# Substitutions in an antibody Fv against ribosomal protein uS15c

The target was uS15c, a protein of the small ribosomal subunit in the plastids of flowering plants. The site was a lysine-rich loop and its flanking helices, one of which carries a hydrophobic patch.

Target sequence: MQYFHPDNMSSAEKMKIELAKVREEFKMSESDCGSARVQVAQLTTKIKHLSSVLHKKDKHSRKGLIAMVQRRKKLLKYMRRTDWDSYCLSLSKLGLRDNPDYKF

Starting Fv: VH: EVQLVQSGAEVKKPGESLKISCKGSGYTFTDYDIGWVRQMPGKGLEWMGDIMTEIGLPTYSEKFKVQVTISADKSISTAYLQWSSLKASDTAMYYCARGGSDDEGDDGTTYLYWGQGTLVTVSS VL: DIVMTQTPLSLSVTPGQPASISCRSSQSLLDSDGNNYLHWYLQKPGQSPQLLIYKASNRYSGVPDRFSGSGSGTDFTLKISRVEAEDVGVYYCSQDFSKLDTFGQGTKVEIK

The two are predicted to dock like this:
Amino acid sequence: MQYFHPDNMSSAEKMKIELAKVREEFKMSESDCGSARVQVAQLTTKIKHLSSVLHKKDKHSRKGLIAMVQRRKKLLKYMRRTDWDSYCLSLSKLGLRDNPDYKF
Amino acid sequence: EVQLVQSGAEVKKPGESLKISCKGSGYTFTDYDIGWVRQMPGKGLEWMGDIMTEIGLPTYSEKFKVQVTISADKSISTAYLQWSSLKASDTAMYYCARGGSDDEGDDGTTYLYWGQGTLVTVSS
Amino acid sequence: DIVMTQTPLSLSVTPGQPASISCRSSQSLLDSDGNNYLHWYLQKPGQSPQLLIYKASNRYSGVPDRFSGSGSGTDFTLKISRVEAEDVGVYYCSQDFSKLDTFGQGTKVEIK
Repeated sequence: MQYFHPDNMSSAEKMKIELAKVREEFKMSESDCGSARVQVAQLTTKIKHLSSVLHKKDKHSRKGLIAMVQRRKKLLKYMRRTDWDSYCLSLSKLGLRDNPDYKF
Repeated sequence: EVQLVQSGAEVKKPGESLKISCKGSGYTFTDYDIGWVRQMPGKGLEWMGDIMTEIGLPTYSEKFKVQVTISADKSISTAYLQWSSLKASDTAMYYCARGGSDDEGDDGTTYLYWGQGTLVTVSS
Repeated sequence: DIVMTQTPLSLSVTPGQPASISCRSSQSLLDSDGNNYLHWYLQKPGQSPQLLIYKASNRYSGVPDRFSGSGSGTDFTLKISRVEAEDVGVYYCSQDFSKLDTFGQGTKVEIK
């Protein structure tokens, strides 16, 4: 039986594993593949990675980062309005803060 | 045209909190990062960190990441540097700075515009 | 963090004479785009820093042509061909090749 060796994995493969792990942590049921809290968790993982490697001169990747943050904001506004428990869980587990803009 | 105006000098005691500000004008605030630079009396420049103002995402020097918080309020074009508990060793001049544009011979990688500085004095 | 080392730390110059300041980085600042992400700033007494040279060799607008930057990779030099009284202050190199910017220690230039 062969085991995966993290030292041989590409950055894309490592990200895929991390996203799957985050999905498992945040899913609401076994069938949950795309709920707002799973999407917020996966976006936060992607945002953290991109922000750690982004250079100031890379304007294309900056646009991508901004788009992911704006999408996460929309999902957080939705959860704050519709599922307070998932909203609070997401802020707590992901280290995010409540924002006055999410109320509207 | 482009200006960064910082809040006034502060005299504080150890253990007190402090939040200083840097207001950008003459440009679209969210198009540029704002950096913070410390200069202790008689010493050189030390980069503390910066913030992507559009999304409020800070990056910190390892030296400062547990000592300060960098934030921004884009609705009033203002960046902040704050301490929860000041120490005497925080006595310094603090500058904010913004990069240039492609038209200014820069792709946002240098600090072209600087605030006037905020002197923070922490003494018992 | 990329360490930036300036030499000398202090320089006393007769007016009209040349000055030269060295900056060395702990790793290469040459990017795949062909640019060196090394910049030079001057802080005149009592003032905020100001940009002199960006990307190793490019003078910022309005900077006198007696200032020139050179070098690549890990070794960089700022030269002032003829020092004037208005050139006194502390000169800093900086890098933003990495996500974490760093400054050199500074070189104080005085007129003697």

Residues are numbered sequentially along each chain, without an antibody numbering scheme. All structures and changes in binding here were computed, not measured.

At the start, binder aspartates formed salt bridges with target Lys56, Lys57, Lys59 and Arg62. Heavy-chain CDR-H2 covered target Leu65, Ile66 and Val69, while light-chain CDR-L3 lay along target Ser51 to His55. Each candidate was built on, and compared with, the best design so far, called the baseline.

## 1. Light-chain Phe97Trp

Basically, Phe97Trp pushed predicted binding nowhere. Both residues hydrogen-bonded to target His55 through their backbone, which may be why a larger ring added nothing. Nearby contacts shifted, but the baseline stayed.

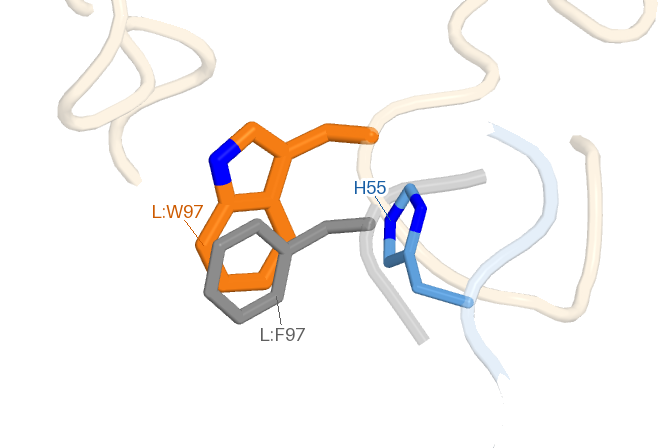
Light-chain Phe97Trp beside target His55, with the old side chain gray, the new one orange and the target's residues blue. These views use one predicted model apiece and draw its polar contacts as dashes; the text goes by what most predictions agree on, which may be fewer bonds.

## 2. Heavy-chain Ile55Tyr/light-chain Lys99Thr

Binding was modelled for this pair, which hurt it badly. Ile55 had covered target Leu65, Ile66 and Val69, and Lys99 had hydrogen-bonded to the backbone of target Ser51. The variant could not be placed reliably, and neither substitution could be blamed alone.

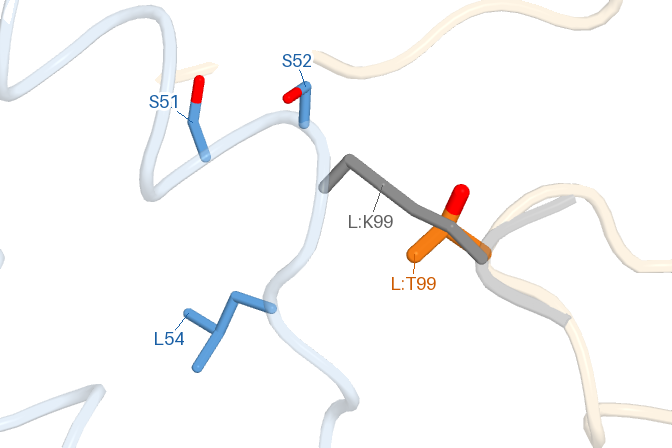
Light-chain Lys99Thr, laid onto the earlier design's pose, near target Ser51, Ser52 and Leu54.

## 3. Heavy-chain Asp33Trp/Glu54Tyr

Predicted engagement of the target by this variant waned. Asp33 had paired with target Arg62, and Glu54 had rested against target Ile66. The aromatic rings may have crowded that area, but no trustworthy pose emerged to confirm it.

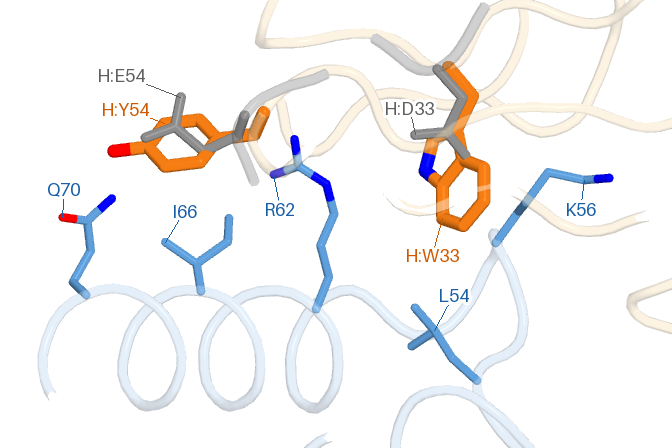
Heavy-chain Asp33Trp/Glu54Tyr with target Lys56, Arg62 and Ile66.

## 4. Light-chain Asp96Ser/Lys99Arg

Asp96Ser/Lys99Arg pushed predicted binding upward, and both substitutions entered the baseline. Ser96 kept the backbone hydrogen bond to target His55. Arg99 gave up lysine's contacts with target Ser51 and Ser52 and sat near the similarly charged target Lys56, while heavy-chain Asp107 came against target Lys57. These contacts did not readily explain the gain.

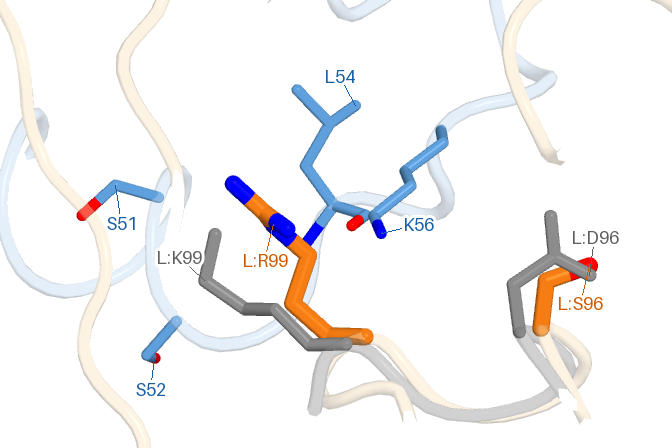
Light-chain Asp96Ser/Lys99Arg near target Ser51, Ser52, Leu54 and Lys56.

## 5. Heavy-chain Asp33Glu/light-chain Phe97Tyr

Binding was computed for this pair, which hurt it. Glu33 retained the salt bridge to target Arg62, and Tyr97 the backbone bond to target His55, so the contacts left the loss unexplained.

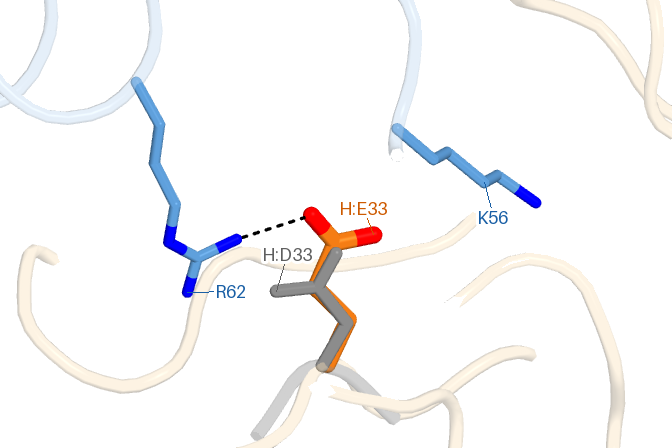
Heavy-chain Asp33Glu with target Lys56 and Arg62.

## 6. Light-chain Asp101Glu

Modelled engagement by the Asp101Glu variant persisted essentially unchanged. The longer acid still paired with target Lys56, suggesting some tolerance for length, although heavy-chain Asp107 lost touch with target Lys57. Asp101 stayed.

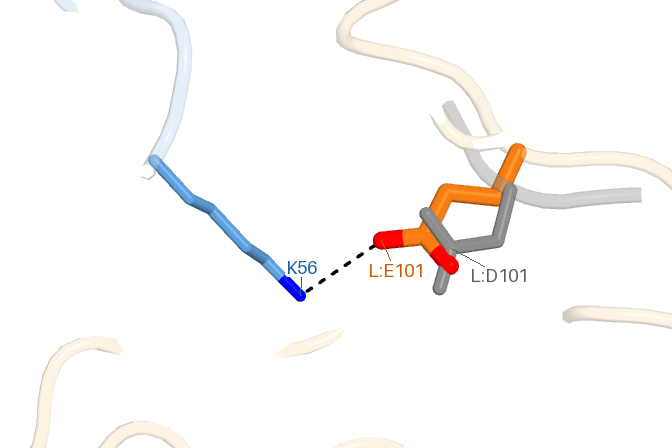
Light-chain Asp101Glu beside target Lys56.

## 7. Light-chain Arg99Thr

Basically, Arg99Thr drove predicted binding downward. Threonine removed the positive charge near target Lys56 but only grazed target Leu54. Arginine's reach was probably worth more than any repulsion cost.

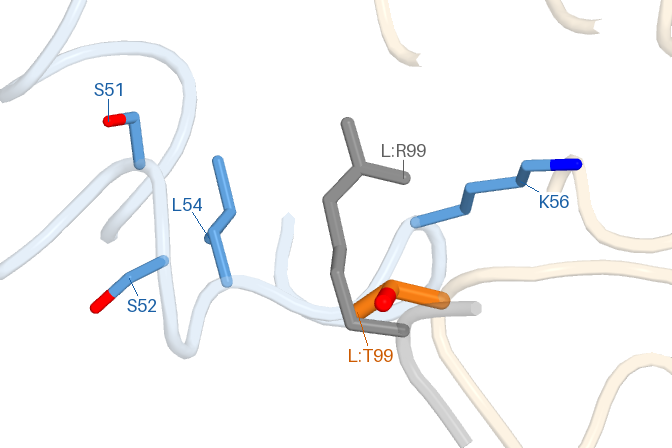
Light-chain Arg99Thr near target Ser51, Ser52, Leu54 and Lys56.

## 8. Heavy-chain Leu57Ile/light-chain Arg99Asp

When evaluated, this pair hurt predicted binding severely. Leu57 had leaned on target Leu65, and Arg99 had lain near target Lys56. An acid might seem a better neighbour for lysine, but the variant found no convincing pose, and the substitutions' effects could not be separated.

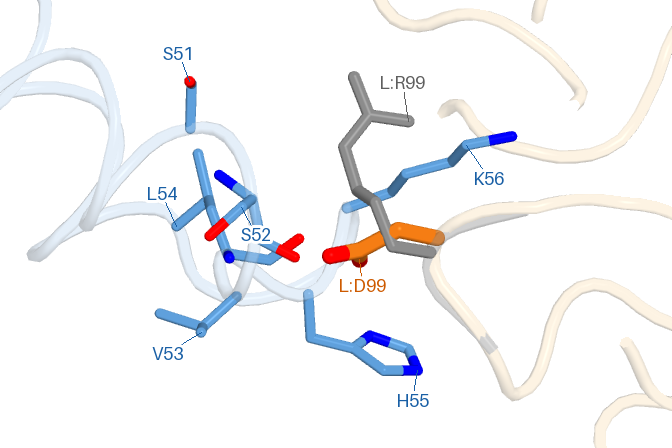
Light-chain Arg99Asp, laid onto the earlier design's pose, alongside target Ser51 through Lys56.

## 9. Heavy-chain Ile55Phe/light-chain Asp31Tyr

Predicted engagement by this variant waned sharply. In the baseline, Ile55 touched target Ile66 and Val69, and Asp31 paired with target Lys57. Extra bulk or lost charge could have been responsible, though the modelled complex was too uncertain to tell.

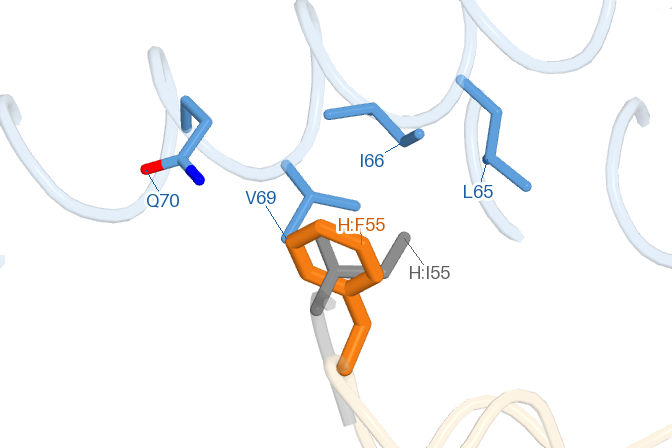
Heavy-chain Ile55Phe with target Leu65, Ile66, Val69 and Gln70.

## 10. Heavy-chain Asp50Tyr

Asp50Tyr moved predicted binding upward and joined the baseline. Tyrosine replaced a salt bridge to target Lys56 with packing against it, plausibly because a ring suits lysine's hydrocarbon stem and light-chain Asp101 already met its charge.

Heavy-chain Ile55, Leu57 and Thr109 gained contact with target Leu65, Ser51 and Lys57, respectively, and light-chain Arg99 no longer had its charge close to target Lys56. In exchange, target Lys57 lost heavy-chain Asp107 and its salt bridge to light-chain Asp33.

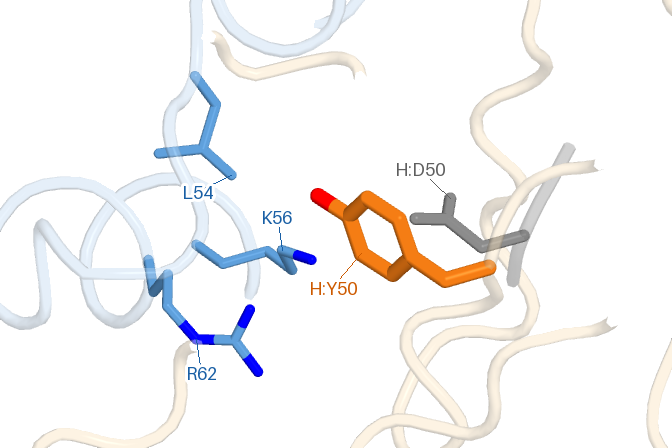
Heavy-chain Asp50Tyr with target Leu54, Lys56 and Arg62.

## 11. Heavy-chain Ile55Met/light-chain Asp31Tyr

Binding was modelled for this combination, which hurt it greatly. Met55 kept target Ile66 and Val69 but lost Leu65, and heavy-chain Glu54 came away from target Ile66. Tyr31 lay against target Lys57 in place of a salt bridge. Poorer hydrophobic coverage and the missing charge may both have contributed.

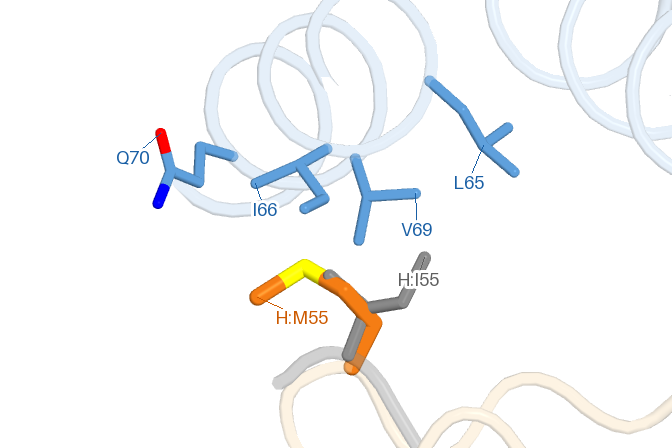
Heavy-chain Ile55Met with target Leu65, Ile66, Val69 and Gln70.

## 12. Light-chain Arg99Phe

Computed engagement by the Arg99Phe variant fell steeply. In this baseline, Arg99 hydrogen-bonded to the backbone of target Ser51, Ser52 and Leu54 and stretched along Ser52 to His55. Phenylalanine touched only Ser52, and heavy-chain Leu57 and Thr109 lost target Ser51 and Lys57. A guanidinium group can donate hydrogen bonds to exposed carbonyls at a helix end and a phenyl ring cannot, which likely explained the drop.

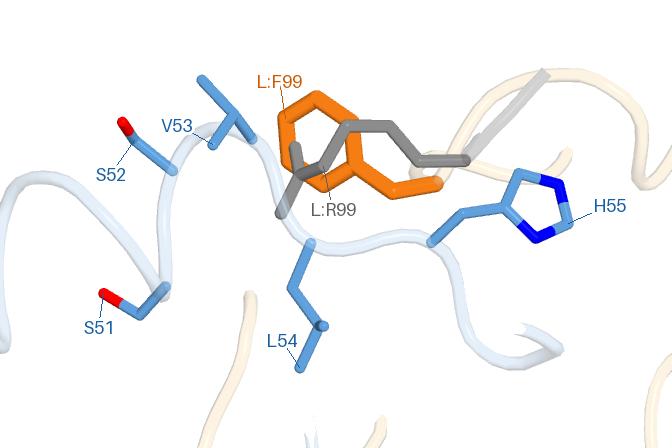
Light-chain Arg99Phe alongside target Ser51 through His55.

## 13. Heavy-chain Asp33Tyr

Basically, Asp33Tyr left predicted binding about where it was. Packing against target Lys56 and Arg62 apparently made up for the lost salt bridge to Arg62. The baseline kept aspartate.

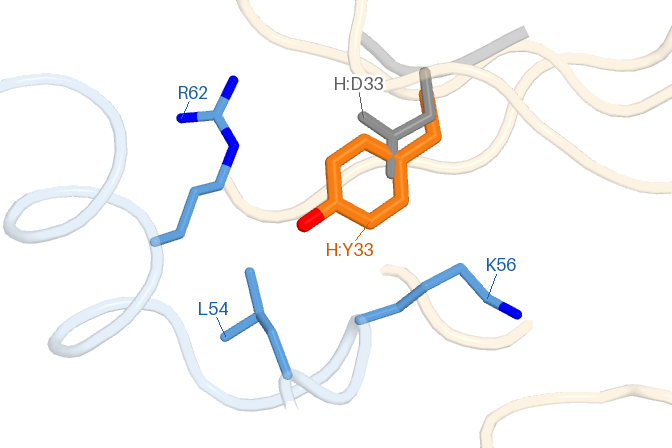
Heavy-chain Asp33Tyr with target Leu54, Lys56 and Arg62.

## 14. Light-chain Asp31Thr/Arg99Tyr

Binding was computed for Asp31Thr/Arg99Tyr, which damaged it heavily. The pair removed both an acid facing target Lys57 and the arginine that gripped the target backbone. Either loss could have mattered, but no dependable pose was available to inspect.

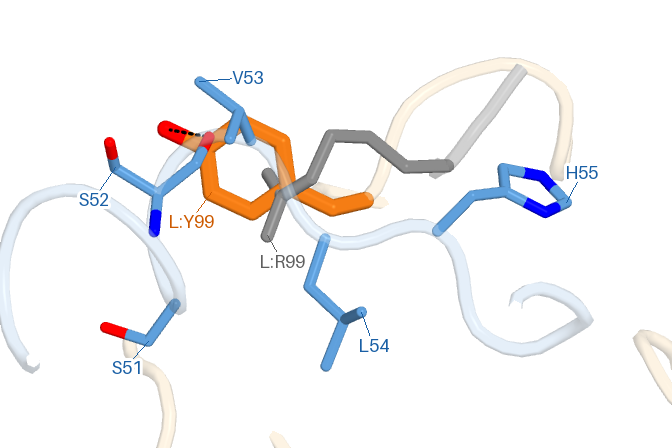
Light-chain Arg99Tyr alongside target Ser51 through His55.

## 15. Light-chain Ser96Ala/Ser98Asp

Predicted engagement by this variant held roughly steady, and neither substitution was kept. Both positions still bonded to target His55 through the main chain, which probably made their side chains less important.

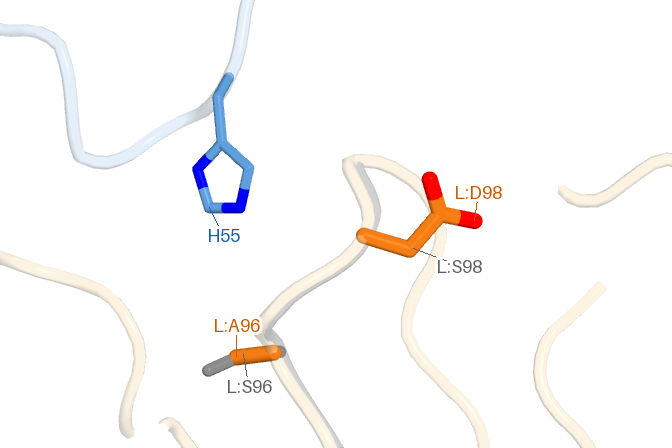
Light-chain Ser96Ala/Ser98Asp beside target His55.

## 16. Heavy-chain Glu54Lys/light-chain Phe97Thr

This pair pushed predicted binding upward and was carried forward. Lys54 rested on target Ile66 as glutamate had, Thr97 kept the backbone bond to target His55, and heavy-chain Met52 lost target Leu65. The contacts offered no clear reason for the gain, and neither substitution was tested alone.

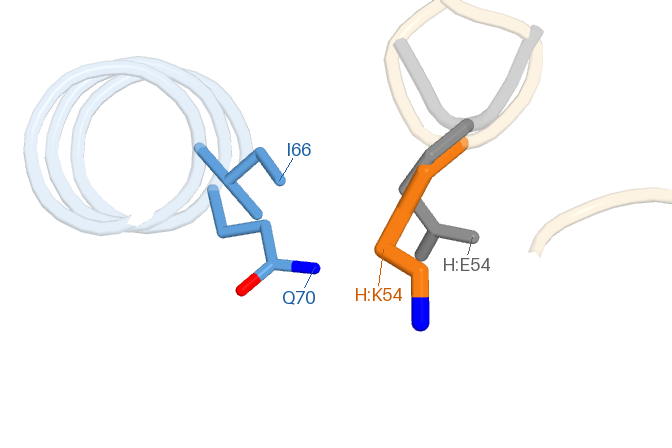
Heavy-chain Glu54Lys with target Ile66 and Gln70.

## The final design

Candidate 16 was the best overall, with predicted binding far better than the start's and an interface modelled with moderate confidence. It carried heavy-chain Asp50Tyr/Glu54Lys and light-chain Asp96Ser/Phe97Thr/Lys99Arg.

Final Fv: VH: EVQLVQSGAEVKKPGESLKISCKGSGYTFTDYDIGWVRQMPGKGLEWMGYIMTKIGLPTYSEKFKVQVTISADKSISTAYLQWSSLKASDTAMYYCARGGSDDEGDDGTTYLYWGQGTLVTVSS VL: DIVMTQTPLSLSVTPGQPASISCRSSQSLLDSDGNNYLHWYLQKPGQSPQLLIYKASNRYSGVPDRFSGSGSGTDFTLKISRVEAEDVGVYYCSQSTSRLDTFGQGTKVEIK

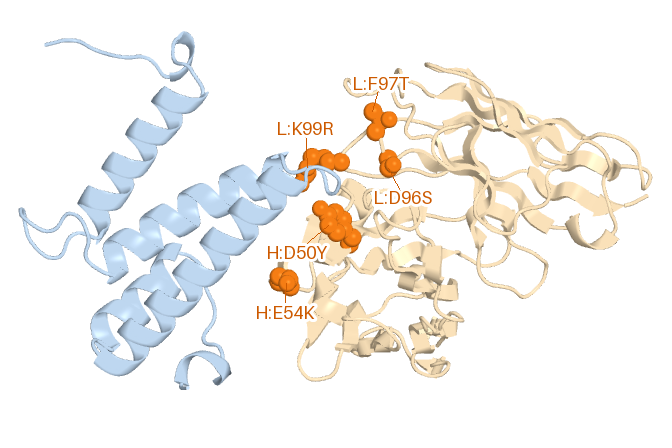
The final complex, with the target pale blue, the binder pale orange and side chains that differ from the start as orange spheres.

## What this target wants from a binder

The predictions most clearly favored arginine at light-chain 99, reaching the target backbone from Ser51 to Leu54. They also preferred tyrosine to aspartate at heavy-chain 50, against target Lys56, with either acid at light-chain 101 supplying the countercharge.

The best design kept heavy-chain Ile55 and Leu57 on the hydrophobic patch and light-chain Asp31 opposite target Lys57. Every candidate that replaced one of these fared far worse, though always with another substitution present. Heavy-chain 33 accepted aspartate or tyrosine against target Arg62. Light-chain 96 to 98 held target His55 through their backbone with varied side chains, and heavy-chain Lys54 and light-chain Thr97 were favored as a pair.

The predictions argued against threonine or phenylalanine at light-chain 99 and, more tentatively, against aspartate or tyrosine there, aromatics or methionine at heavy-chain 55, and removing the acid at light-chain 31.